Mutations in an antibody Fv against Doc-like protein

The target is Doc-like protein: MITLEYICKINKKMIERYGGAGIGIRNKNLAISIIDGINQEVFGRVMYPTVEEKISHIVVGIIQGHIFIDANKRTGLATLLILCDKYNIDVNYDKENLAIEIALNKINESDLSNMLKKWNKK

The starting Fv, numbered sequentially along each chain, is: VH: QVQLVQSGAEVKKPGASVKVSCKASGYSFKNHFLNWVRQAPGQGLEWMGWIIPGLGIANYAQKVQGRVTMTADTSTSTAYMDLRSLRSDDTAVYYCARDQQVDGRILMDVWGQGTTVTVSS VL: DIVMTQTPLSLSVTPGQPASISCKSSQSLLNIFGNNDLYWYLQKPGQPPQLLIYKASERFSGVPDRFSGSGSGTDFTLKISRVEAEDVGIYYCMQDLQYPDTFGQGTKVEIK

Here is the predicted structure of the unmutated complex.
């Protein structure tokens, strides 16, 4: 789906464009856990069985987990749009507000997953 | 087939502006980073900046900062590079090139054919 | 800026013979994941650049196996095991570890 190395490049580009306190990962173990967790099984059950659930876990993890030193909202939004395009999901939402509402937990991981499923109904 | 098709050659005087277009097809234009790279006659390649068209976010190399604007029209899948206050050392072939987004690999895999810009009195 | 220095700047090769191009960076290109952010491009006459090698040693899709990349940190090498007529052009190394992206000055490869 996407690697942490690619997401780090997105973060680097966001910091280069907009500035910030620093480039790169604040918490490497958390970042690895979020990205690798999309394929996690618990008691033989896939925890994130759909593309939408995987995307939502990654994006919410970036923004709410604060895995980068800076530009977590911008990095999360750019990651969302790249992944949605890859999987033919047409984001039908105000993009500036979407990242903010995720950061404020007005849109949680389940909410974003359901929104993505609605936008990917073909 | 991924393609980047650029506008034709331009001849300009010092102090003028040039706007080079790059029309994309065969991939999702709005969500790939697109680079601009130039090559002066007999010289190497020089990176100028990038844009992510779907976000309208661009960043520029310091050498051209303040004189360049990179934009995109997602409805036509066309990127633009506008270089102002042209100098003779802006004479170059200008390329657009997309970044690869798949499998965490980061590379400029597809390039436009190039646009020759000549700046002379 | 990271300076990329290529040697030689020009190379004349008899067809079927090997060629070797060096690229040295002013700073290590090894990222925090243990990968080198080093690329090799070929610009054939009258064409835009085309990607040959990424991550210092990985061949891009469709690139013949006579091309190989090696090195790490600050020292990198592109080798062509048997130069063919279609390999003529200017070879560039490039880094994207740090902003701005920078290229080496190029190595022109000609058939003798």
């Amino acid at each position: 789906m996407i690697t942490l190395e690619y997401i780090c490049k997105i973060n680097k580009k966001m910091i280069e464009r907009y500035g910030g306190a620093g480039i790169g990962i604040r918490n490497k173990n958390l970042a690895i856990s979020i990205i690798d967790g999309i394929n996690q099984e618990v008691f033989g059950r896939v925890m994130y069985p759909t593309v939408e659930e995987k995307i939502s876990h990654i994006v919410v993890g970036i923004i709410q987990g604060h895995i980068f030193i800076d530009a977590n909202k911008r990095t999360g939004l750019a990651t969302l749009l790249i992944l949605c395009d890859k999987y033919n999901i047409d984001v039908n939402y105000d993009k500036e507000n979407l990242a903010i509402e995720i950061a404020l937990n007005k849109i949680n991981e389940s909410d974003l997953s359901n929104m993505l499923k609605k936008w990917n109904k073909k | 087939q991924v393609q980047l098709v650029q506008s034709g050659a331009e001849v300009k005087k010092p102090g003028a502006s040039v706007k080079v277009s790059c029309k994309a097809s065969g991939y999702s234009f709005k969500n790939h980073f697109l680079n601009w790279v130039r090559q002066a006659p007999g010289q190497g390649l020089e990176w100028m900046g990038w844009i992510i068209p779907g976000l309208g976010i661009a960043n520029y190399a310091q050498k051209v900062q303040g004189r360049v604007t990179m934009t995109a029209d997602t409805s036509t899948s066309t990127a633009y590079m506008d270089l102002r206050s042209l100098r003779s050392d802006d004479t170059a072939v200008y390329y657009c090139a997309r970044d690869q987004q798949v499998d965490g690999r980061i590379l400029m895999d597809v390039w436009g054919q190039g646009t020759t810009v000549t700046v002379s009195s | 800026d990271i300076v990329m220095t290529q040697t030689p700047l020009s190379l004349s090769v008899t067809p079927g013979q090997p060629a070797s191009i060096s690229c040295k960076s002013s700073q290590s290109l090894l990222n925090i994941f243990g990968n080198n952010d080093l690329y090799w491009y070929l610009q054939k006459p009258g064409q835009p650049p085309q990607l040959l090698i990424y991550k210092a040693s990985e061949r891009f899709s469709g690139v013949p196996d006579r091309f190989s990349g090696s090195g790490s940190g600050t020292d990198f090498t592109l080798k062509i095991s048997r130069v063919e007529a279609e390999d003529v052009g200017i070879y560039y190394c490039m880094q994207d570890l740090q902003y701005p992206d920078t290229f080496g000055q190029g190595t022109k490869v000609e058939i003798k």

All structures and binding changes described here are computational predictions, not experimental observations.

1. Does heavy-chain Ile52Leu weaken the interaction between the starting Fv and the target? No, the predicted interaction tightens, and this mutant becomes the template, the design on which further mutations are made and judged. In CDR-H2, Ile52 has no stable target contact, whereas Leu52 just reaches target Ala78. Heavy-chain Leu55 gains contact with target Leu77, heavy-chain Ile57 trades target Arg17 for Met14, and heavy-chain Lys30 forms a salt bridge with target Asp90, although heavy-chain Asn31 loses its hydrogen bond to target Asp85. The benefit may come mostly from how the neighbours settle around the differently branched side chain.

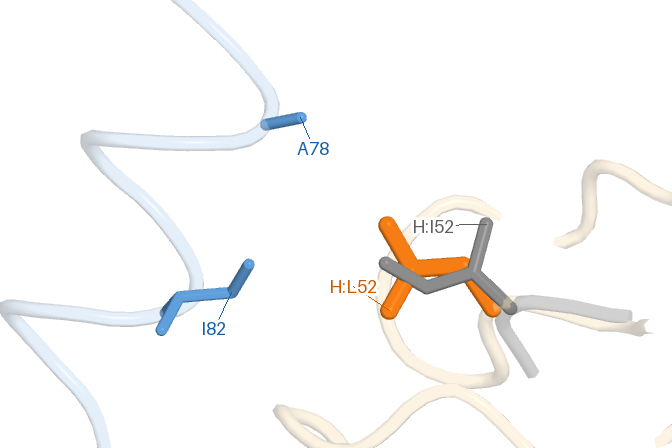
Heavy-chain Ile52Leu, with the old side chain in gray, the new one in orange, and target Ala78 and Ile82 in blue. Each close-up shows one of several predicted models, with close polar atoms joined by dashes; the discussion ignores those that don't recur across predictions.

2. Will light-chain Asp37Leu let the binder engage the target more strongly? No, far less strongly in the prediction, so the template stands. Asp37, in CDR-L1, forms a salt bridge with target Lys9 while lying near the like-charged target Glu5. Leucine only grazes Glu5 and cannot pair with the lysine. Losing the salt bridge appears to cost much more than relieving the repulsion returns.

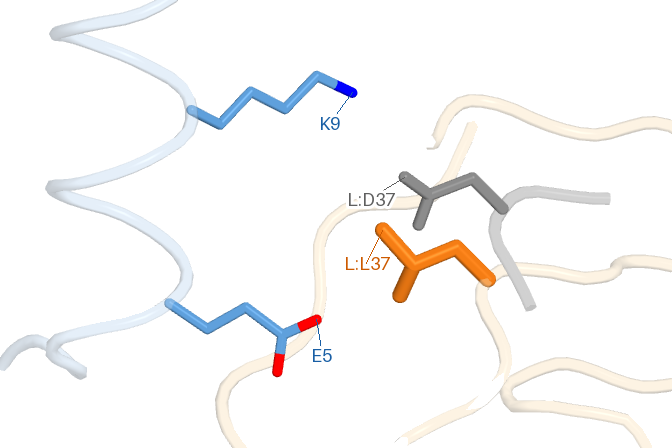
Light-chain Asp37Leu beside target Glu5 and Lys9.

3. Imagine a mutant that differs from the template only by heavy-chain Arg105Gly. How would its affinity compare? Predicted affinity is roughly unchanged, and the mutation is not kept. Arg105, in CDR-H3, makes a salt bridge with target Glu5 but sits close to the positive target Lys9. Glycine has only glancing contact with target Tyr6 and Lys9. An attraction and a repulsion disappear together and may roughly cancel.

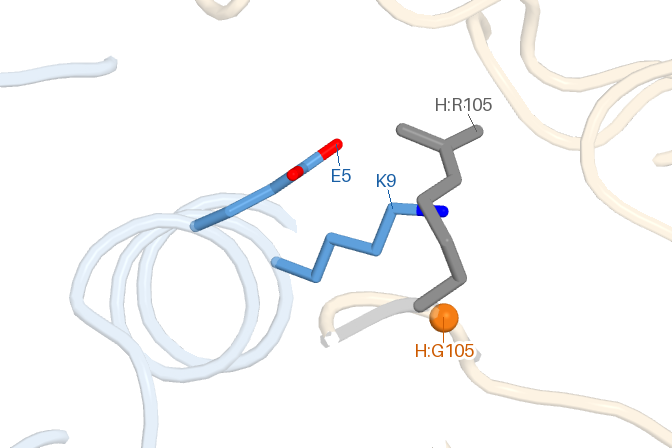
Heavy-chain Arg105Gly beside target Glu5 and Lys9.

4. If heavy-chain Ser28His and light-chain Leu97Glu were adopted, would they be worth keeping? Not especially; predicted binding barely changes, and the template stays. In CDR-H1, His28 rests against target Asp85 and hydrogen-bonds to it, as serine does. In CDR-L3, Leu97 only skims target Lys9 and Lys12, while Glu97 makes a salt bridge and a backbone hydrogen bond with Lys12. Meanwhile heavy-chain Ile106 loses its packing against target Lys9. Gains and losses may balance, but neither mutation is tested alone.

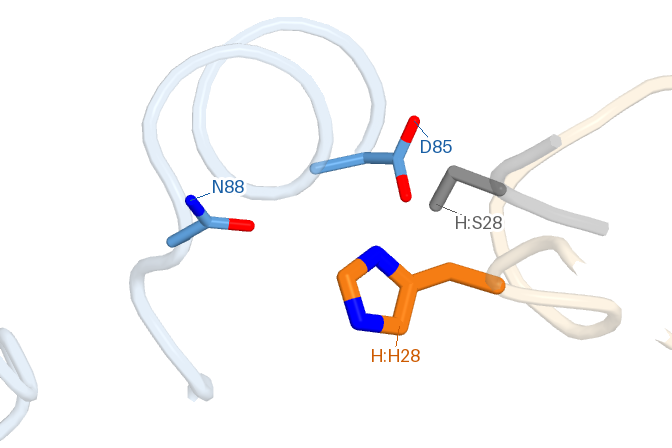
Heavy-chain Ser28His with target Asp85 and Asn88.

5. How would you characterise the effect of heavy-chain Asn59Trp on binding? It is very unfavourable: predicted binding suffers greatly, and the mutant is dropped. Asn59, in CDR-H2, lies against target Arg17. The tryptophan mutant cannot be placed on the target with any certainty, so there are no new contacts to explain the result. The large ring may simply be hard to accommodate.

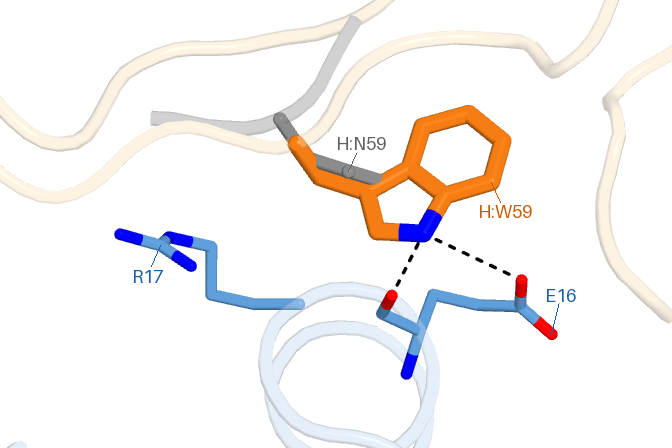
Heavy-chain Asn59Trp with target Glu16 and Arg17.

6. Does light-chain Asp37Glu weaken the interaction? No, the modelled interaction is essentially unaffected, and the template keeps aspartate. The longer glutamate preserves the salt bridge with target Lys9 and no longer holds its charge close to target Glu5. Set beside the leucine mutant, this suggests that a negative charge for Lys9 matters more than the exact length of the side chain.

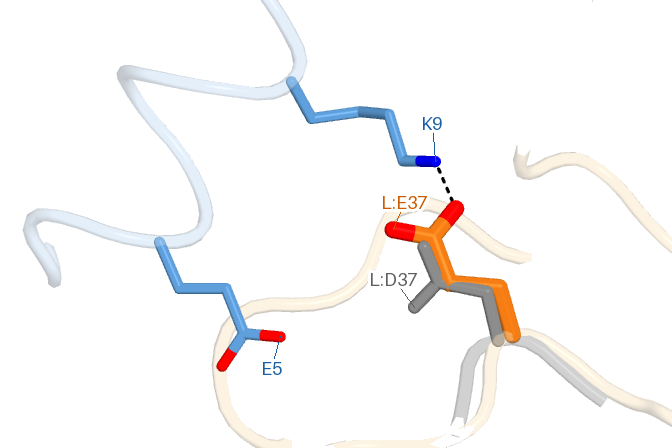
Light-chain Asp37Glu with target Glu5 and Lys9.

7. Will heavy-chain Asn59Phe let the binder engage the target more strongly? No, it is predicted to engage less strongly, and asparagine stays. Phenylalanine keeps the contact with target Arg17 and adds target Glu16, while light-chain Asp96 gains a backbone hydrogen bond to target Lys12. These added contacts do not account for the decline. Since both aromatic replacements fare poorly, this charged stretch of target loop probably suits a small polar partner better than a bulky ring.

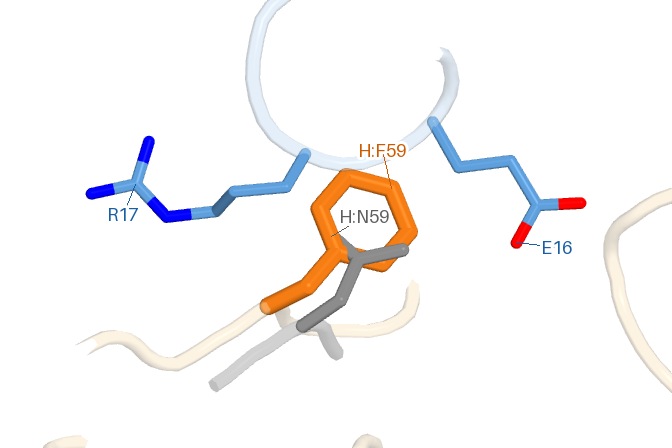
Heavy-chain Asn59Phe beside target Glu16 and Arg17.

8. Imagine a mutant that differs from the template by heavy-chain Asn31Thr and heavy-chain Ile106Phe. How would its affinity compare? Predicted affinity is far higher, and this mutant becomes the template. In CDR-H1, Asn31 merely lies against target Asp85, whereas Thr31 also hydrogen-bonds to it and reaches target Leu81. In CDR-H3, Ile106 contacts target Tyr6 and Lys9, whereas Phe106 spreads across Lys9, Ile10 and Lys13. Threonine offers a hydroxyl and a methyl to a mixed surface, and a phenyl ring can cover both isoleucine and the hydrocarbon stems of lysines. CDR-H2 changes too: heavy-chain Leu52 meets target Leu81, heavy-chain Ile57 meets target Arg74, and heavy-chain Asn59 hydrogen-bonds to the backbone of target Lys13. In exchange, heavy-chain Trp50 and Ala58 release target Arg17, and heavy-chain Ile57 leaves target Tyr18. A closer fit to the target's helices plausibly explains the gain, but the credit cannot be divided between the mutations.

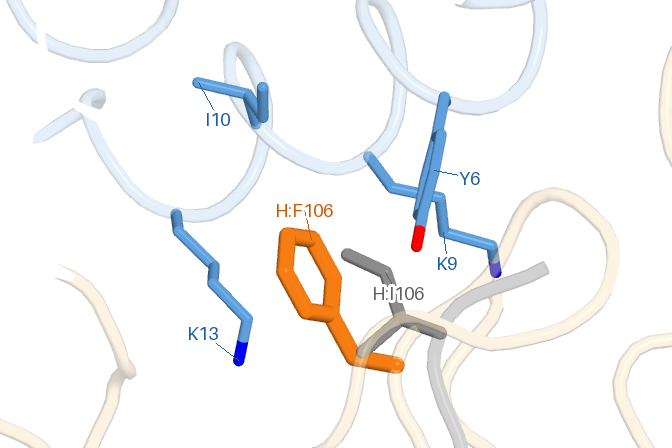
Heavy-chain Ile106Phe with target Tyr6, Lys9, Ile10 and Lys13.

9. If heavy-chain Leu55Phe and heavy-chain Asp99Tyr were adopted, would they be worth keeping? No, predicted binding declines sharply, and both are discarded. In CDR-H2, Phe55 touches the same target residues as leucine: Leu77, Ala78, Leu81 and Lys95. In CDR-H3, the salt bridge from Asp99 to target Lys13 gives way to a hydrogen bond and packing from the neutral tyrosine. The lost charge pair is the likelier cause, though a poor fit of the larger residue at position 55 cannot be excluded.

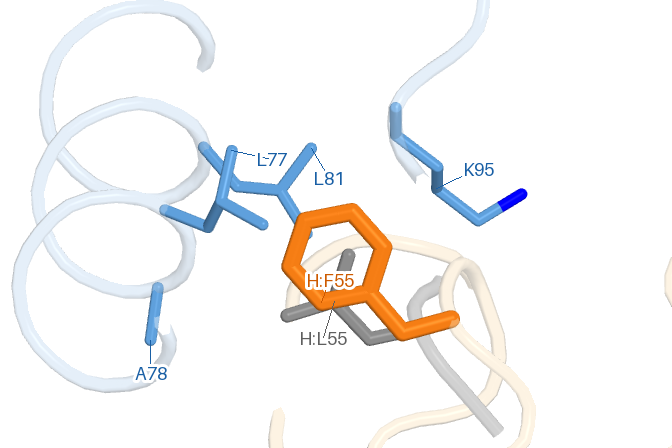
Heavy-chain Leu55Phe with target Leu77, Ala78, Leu81 and Lys95.

10. What is the effect of heavy-chain Gly104Glu on binding? It is neutral: computed binding is about the same, and the template is unchanged. Gly104, in CDR-H3, lightly brushes target Thr3, Glu5, Tyr6 and Lys9. Glutamate settles against Thr3 but brings its negative charge near Glu5, which may offset the added contact.

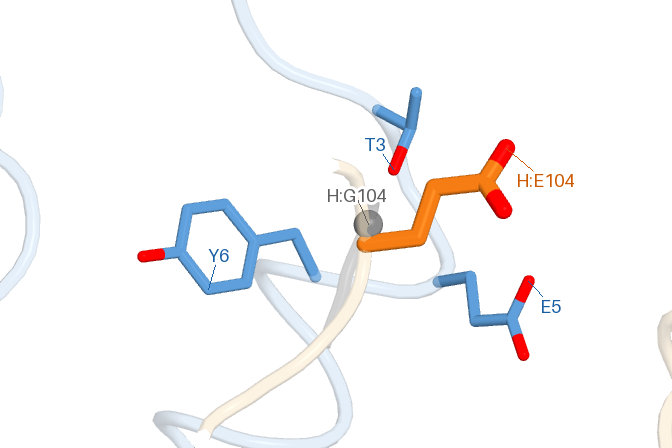
Heavy-chain Gly104Glu near target Thr3, Glu5 and Tyr6.

11. Does light-chain Phe33Leu weaken the interaction? Yes, it weakens the predicted interaction, so phenylalanine stays. This CDR-L1 ring covers target Leu4, Glu5 and Cys8, and leucine fails to reach Cys8. The binder also shifts on the target: heavy-chain Leu52 loses target Leu81 and heavy-chain Leu55 loses target Leu77 and Lys95, while heavy-chain Thr31, Trp50 and Ile57 pick up target Ile82, Arg17 and Tyr18, respectively. The ring seems both to cover its own patch and to help hold the whole Fv in position.

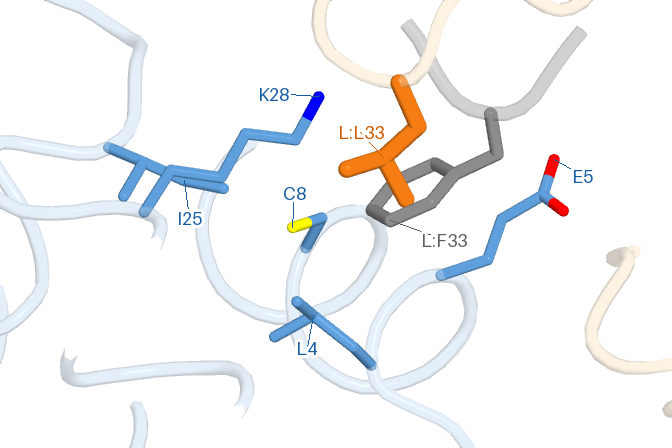
Light-chain Phe33Leu with target Leu4, Glu5, Cys8, Ile25 and Lys28.

12. Will light-chain Ile32Tyr let the binder engage the target more strongly? No, it is expected to engage about as strongly, and the mutation is not carried forward. Ile32, in CDR-L1, is only just in touch with target Ile25, while tyrosine lies against both Ile25 and target Lys28. The extra contact brings no evident benefit, perhaps because it is at the exposed rim of the interface.

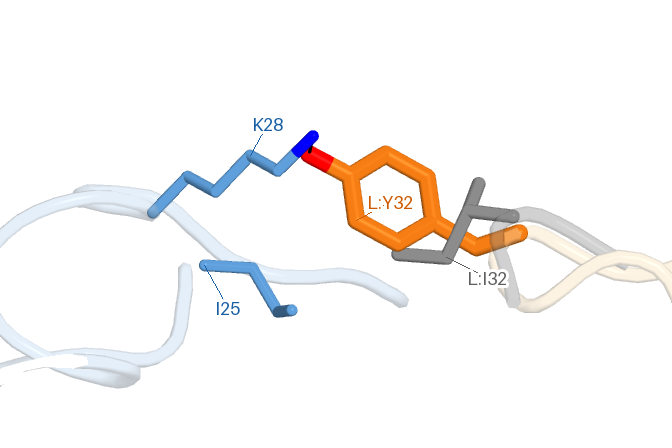
Light-chain Ile32Tyr beside target Ile25 and Lys28.

13. Imagine the template with heavy-chain Ser28Glu and light-chain Tyr99Trp. How would its affinity compare? Predicted affinity is far lower, and neither mutation is kept. Ser28 hydrogen-bonds to target Asp85; glutamate still touches that residue but replaces the bond with a meeting of negative charges. In CDR-L3, Tyr99 grazes target Lys12, whereas tryptophan leans on target Glu16. Heavy-chain Asn59 also loses its hydrogen bond to the backbone of target Lys13. Repulsion at Asp85 is a plausible cause, consistent with the apparent tolerance of a hydrogen-bonding histidine at position 28, but the tryptophan may contribute.

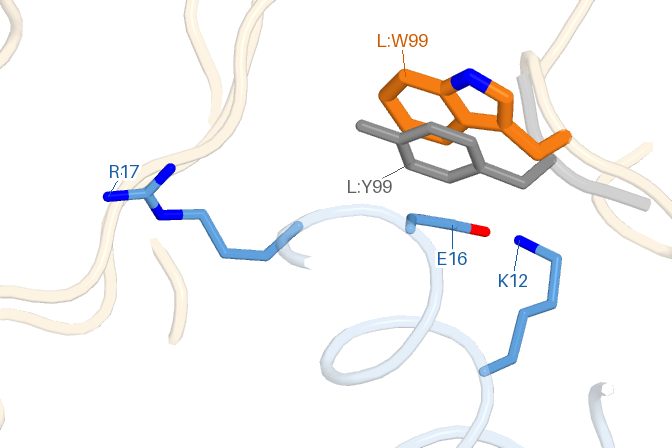
Light-chain Tyr99Trp with target Lys12, Glu16 and Arg17.

14. If heavy-chain Gln101Arg were adopted, would it be worth keeping? Not especially; modelled binding hardly moves, and glutamine stays. Gln101, in CDR-H3, rests against target Tyr6. Arginine keeps that contact, reaches target Ile82 and forms a salt bridge with target Asp85. The contacts alone do not explain the flat result, though ordering a long, charged side chain and stripping away its water may use up the gain.

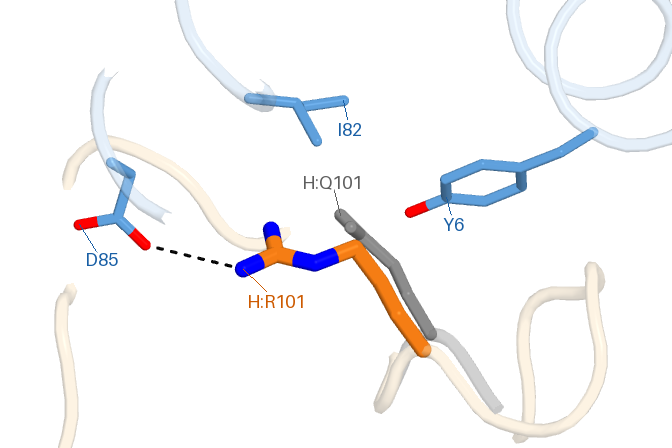
Heavy-chain Gln101Arg with target Tyr6, Ile82 and Asp85.

15. How would you characterise the effect of heavy-chain Trp50Gln? It is favourable: predicted binding improves, and this mutant becomes the template. Trp50, in CDR-H2, lies against target Lys13. Glutamine maintains that contact and adds a hydrogen bond to the backbone of Lys13. A slim, flexible amide seems better able than the rigid indole to satisfy a backbone group near the end of this target helix.

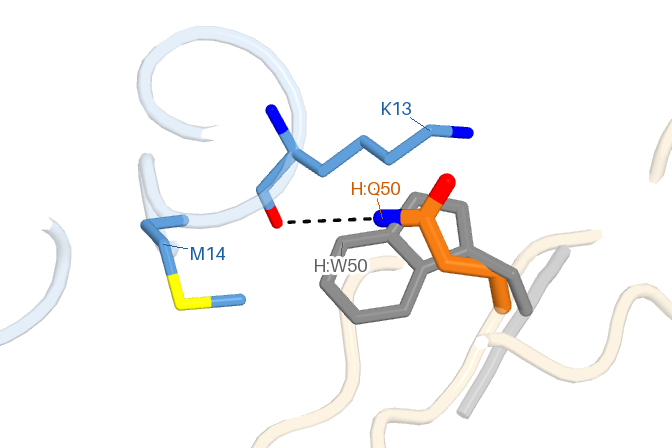
Heavy-chain Trp50Gln beside target Lys13 and Met14.

16. Does heavy-chain Gln101Asp weaken the interaction? No, the predicted interaction is essentially unaffected, and the template stands. Aspartate sits against target Tyr6 as glutamine does. Neutral, positive and negative side chains all keep this contact and fare similarly, which suggests that charge matters little here.

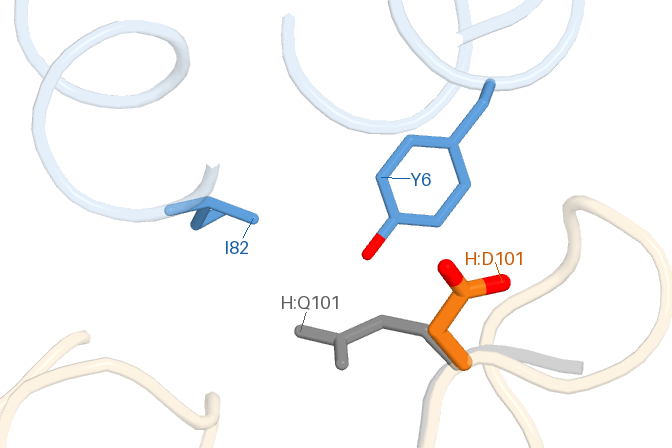
Heavy-chain Gln101Asp with target Tyr6 and Ile82.

The best design of the series is mutant 15, which carries heavy-chain Asn31Thr, Trp50Gln, Ile52Leu and Ile106Phe with an unchanged light chain. It is predicted to bind far better than the starting Fv, and its interface is modelled with confidence. Its sequence is: VH: QVQLVQSGAEVKKPGASVKVSCKASGYSFKTHFLNWVRQAPGQGLEWMGQILPGLGIANYAQKVQGRVTMTADTSTSTAYMDLRSLRSDDTAVYYCARDQQVDGRFLMDVWGQGTTVTVSS VL: DIVMTQTPLSLSVTPGQPASISCKSSQSLLNIFGNNDLYWYLQKPGQPPQLLIYKASERFSGVPDRFSGSGSGTDFTLKISRVEAEDVGIYYCMQDLQYPDTFGQGTKVEIK

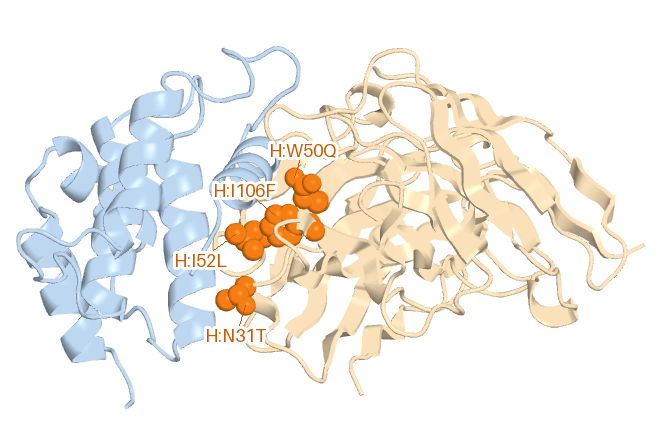
The whole final complex, with the target in pale blue, the binder in pale orange, and the side chains that differ from the start as orange spheres.

The predictions favour a binder that meets the charges along the target helix running from Leu4 to Met14. Light-chain Asp37 and Asp96 pair with target Lys9, light-chain Asp101 with target Lys12, and heavy-chain Asp99 with target Lys13, while light-chain Asn31 and Asn35 hydrogen-bond to target Glu5. The evidence is clearest at light-chain position 37, where either acid serves. The same helix takes aromatic rings at light-chain Phe33 and heavy-chain Phe106, the latter tested only together with heavy-chain Thr31. Near its end, amides at heavy-chain positions 50 and 59 are favoured, both bonding to the target backbone.

On the other helical surface, the predictions favour aliphatic side chains: heavy-chain Leu52, Leu55 and Ile57 together cover target Arg74, Leu77, Ala78 and Leu81, along with nearby Met14. Uncharged hydrogen-bond donors at heavy-chain positions 28 and 31 suit target Asp85.

The predictions argue against removing the acid at light-chain position 37, shrinking light-chain Phe33 to leucine, or placing a large aromatic at heavy-chain position 59. Less certainly, because each comes paired with another mutation, they also argue against losing heavy-chain Asp99 or putting an acid at heavy-chain position 28. Heavy-chain positions 101, 104 and 105 and light-chain position 32 tolerate the mutations tried, but added contacts there bring no predicted gain in affinity.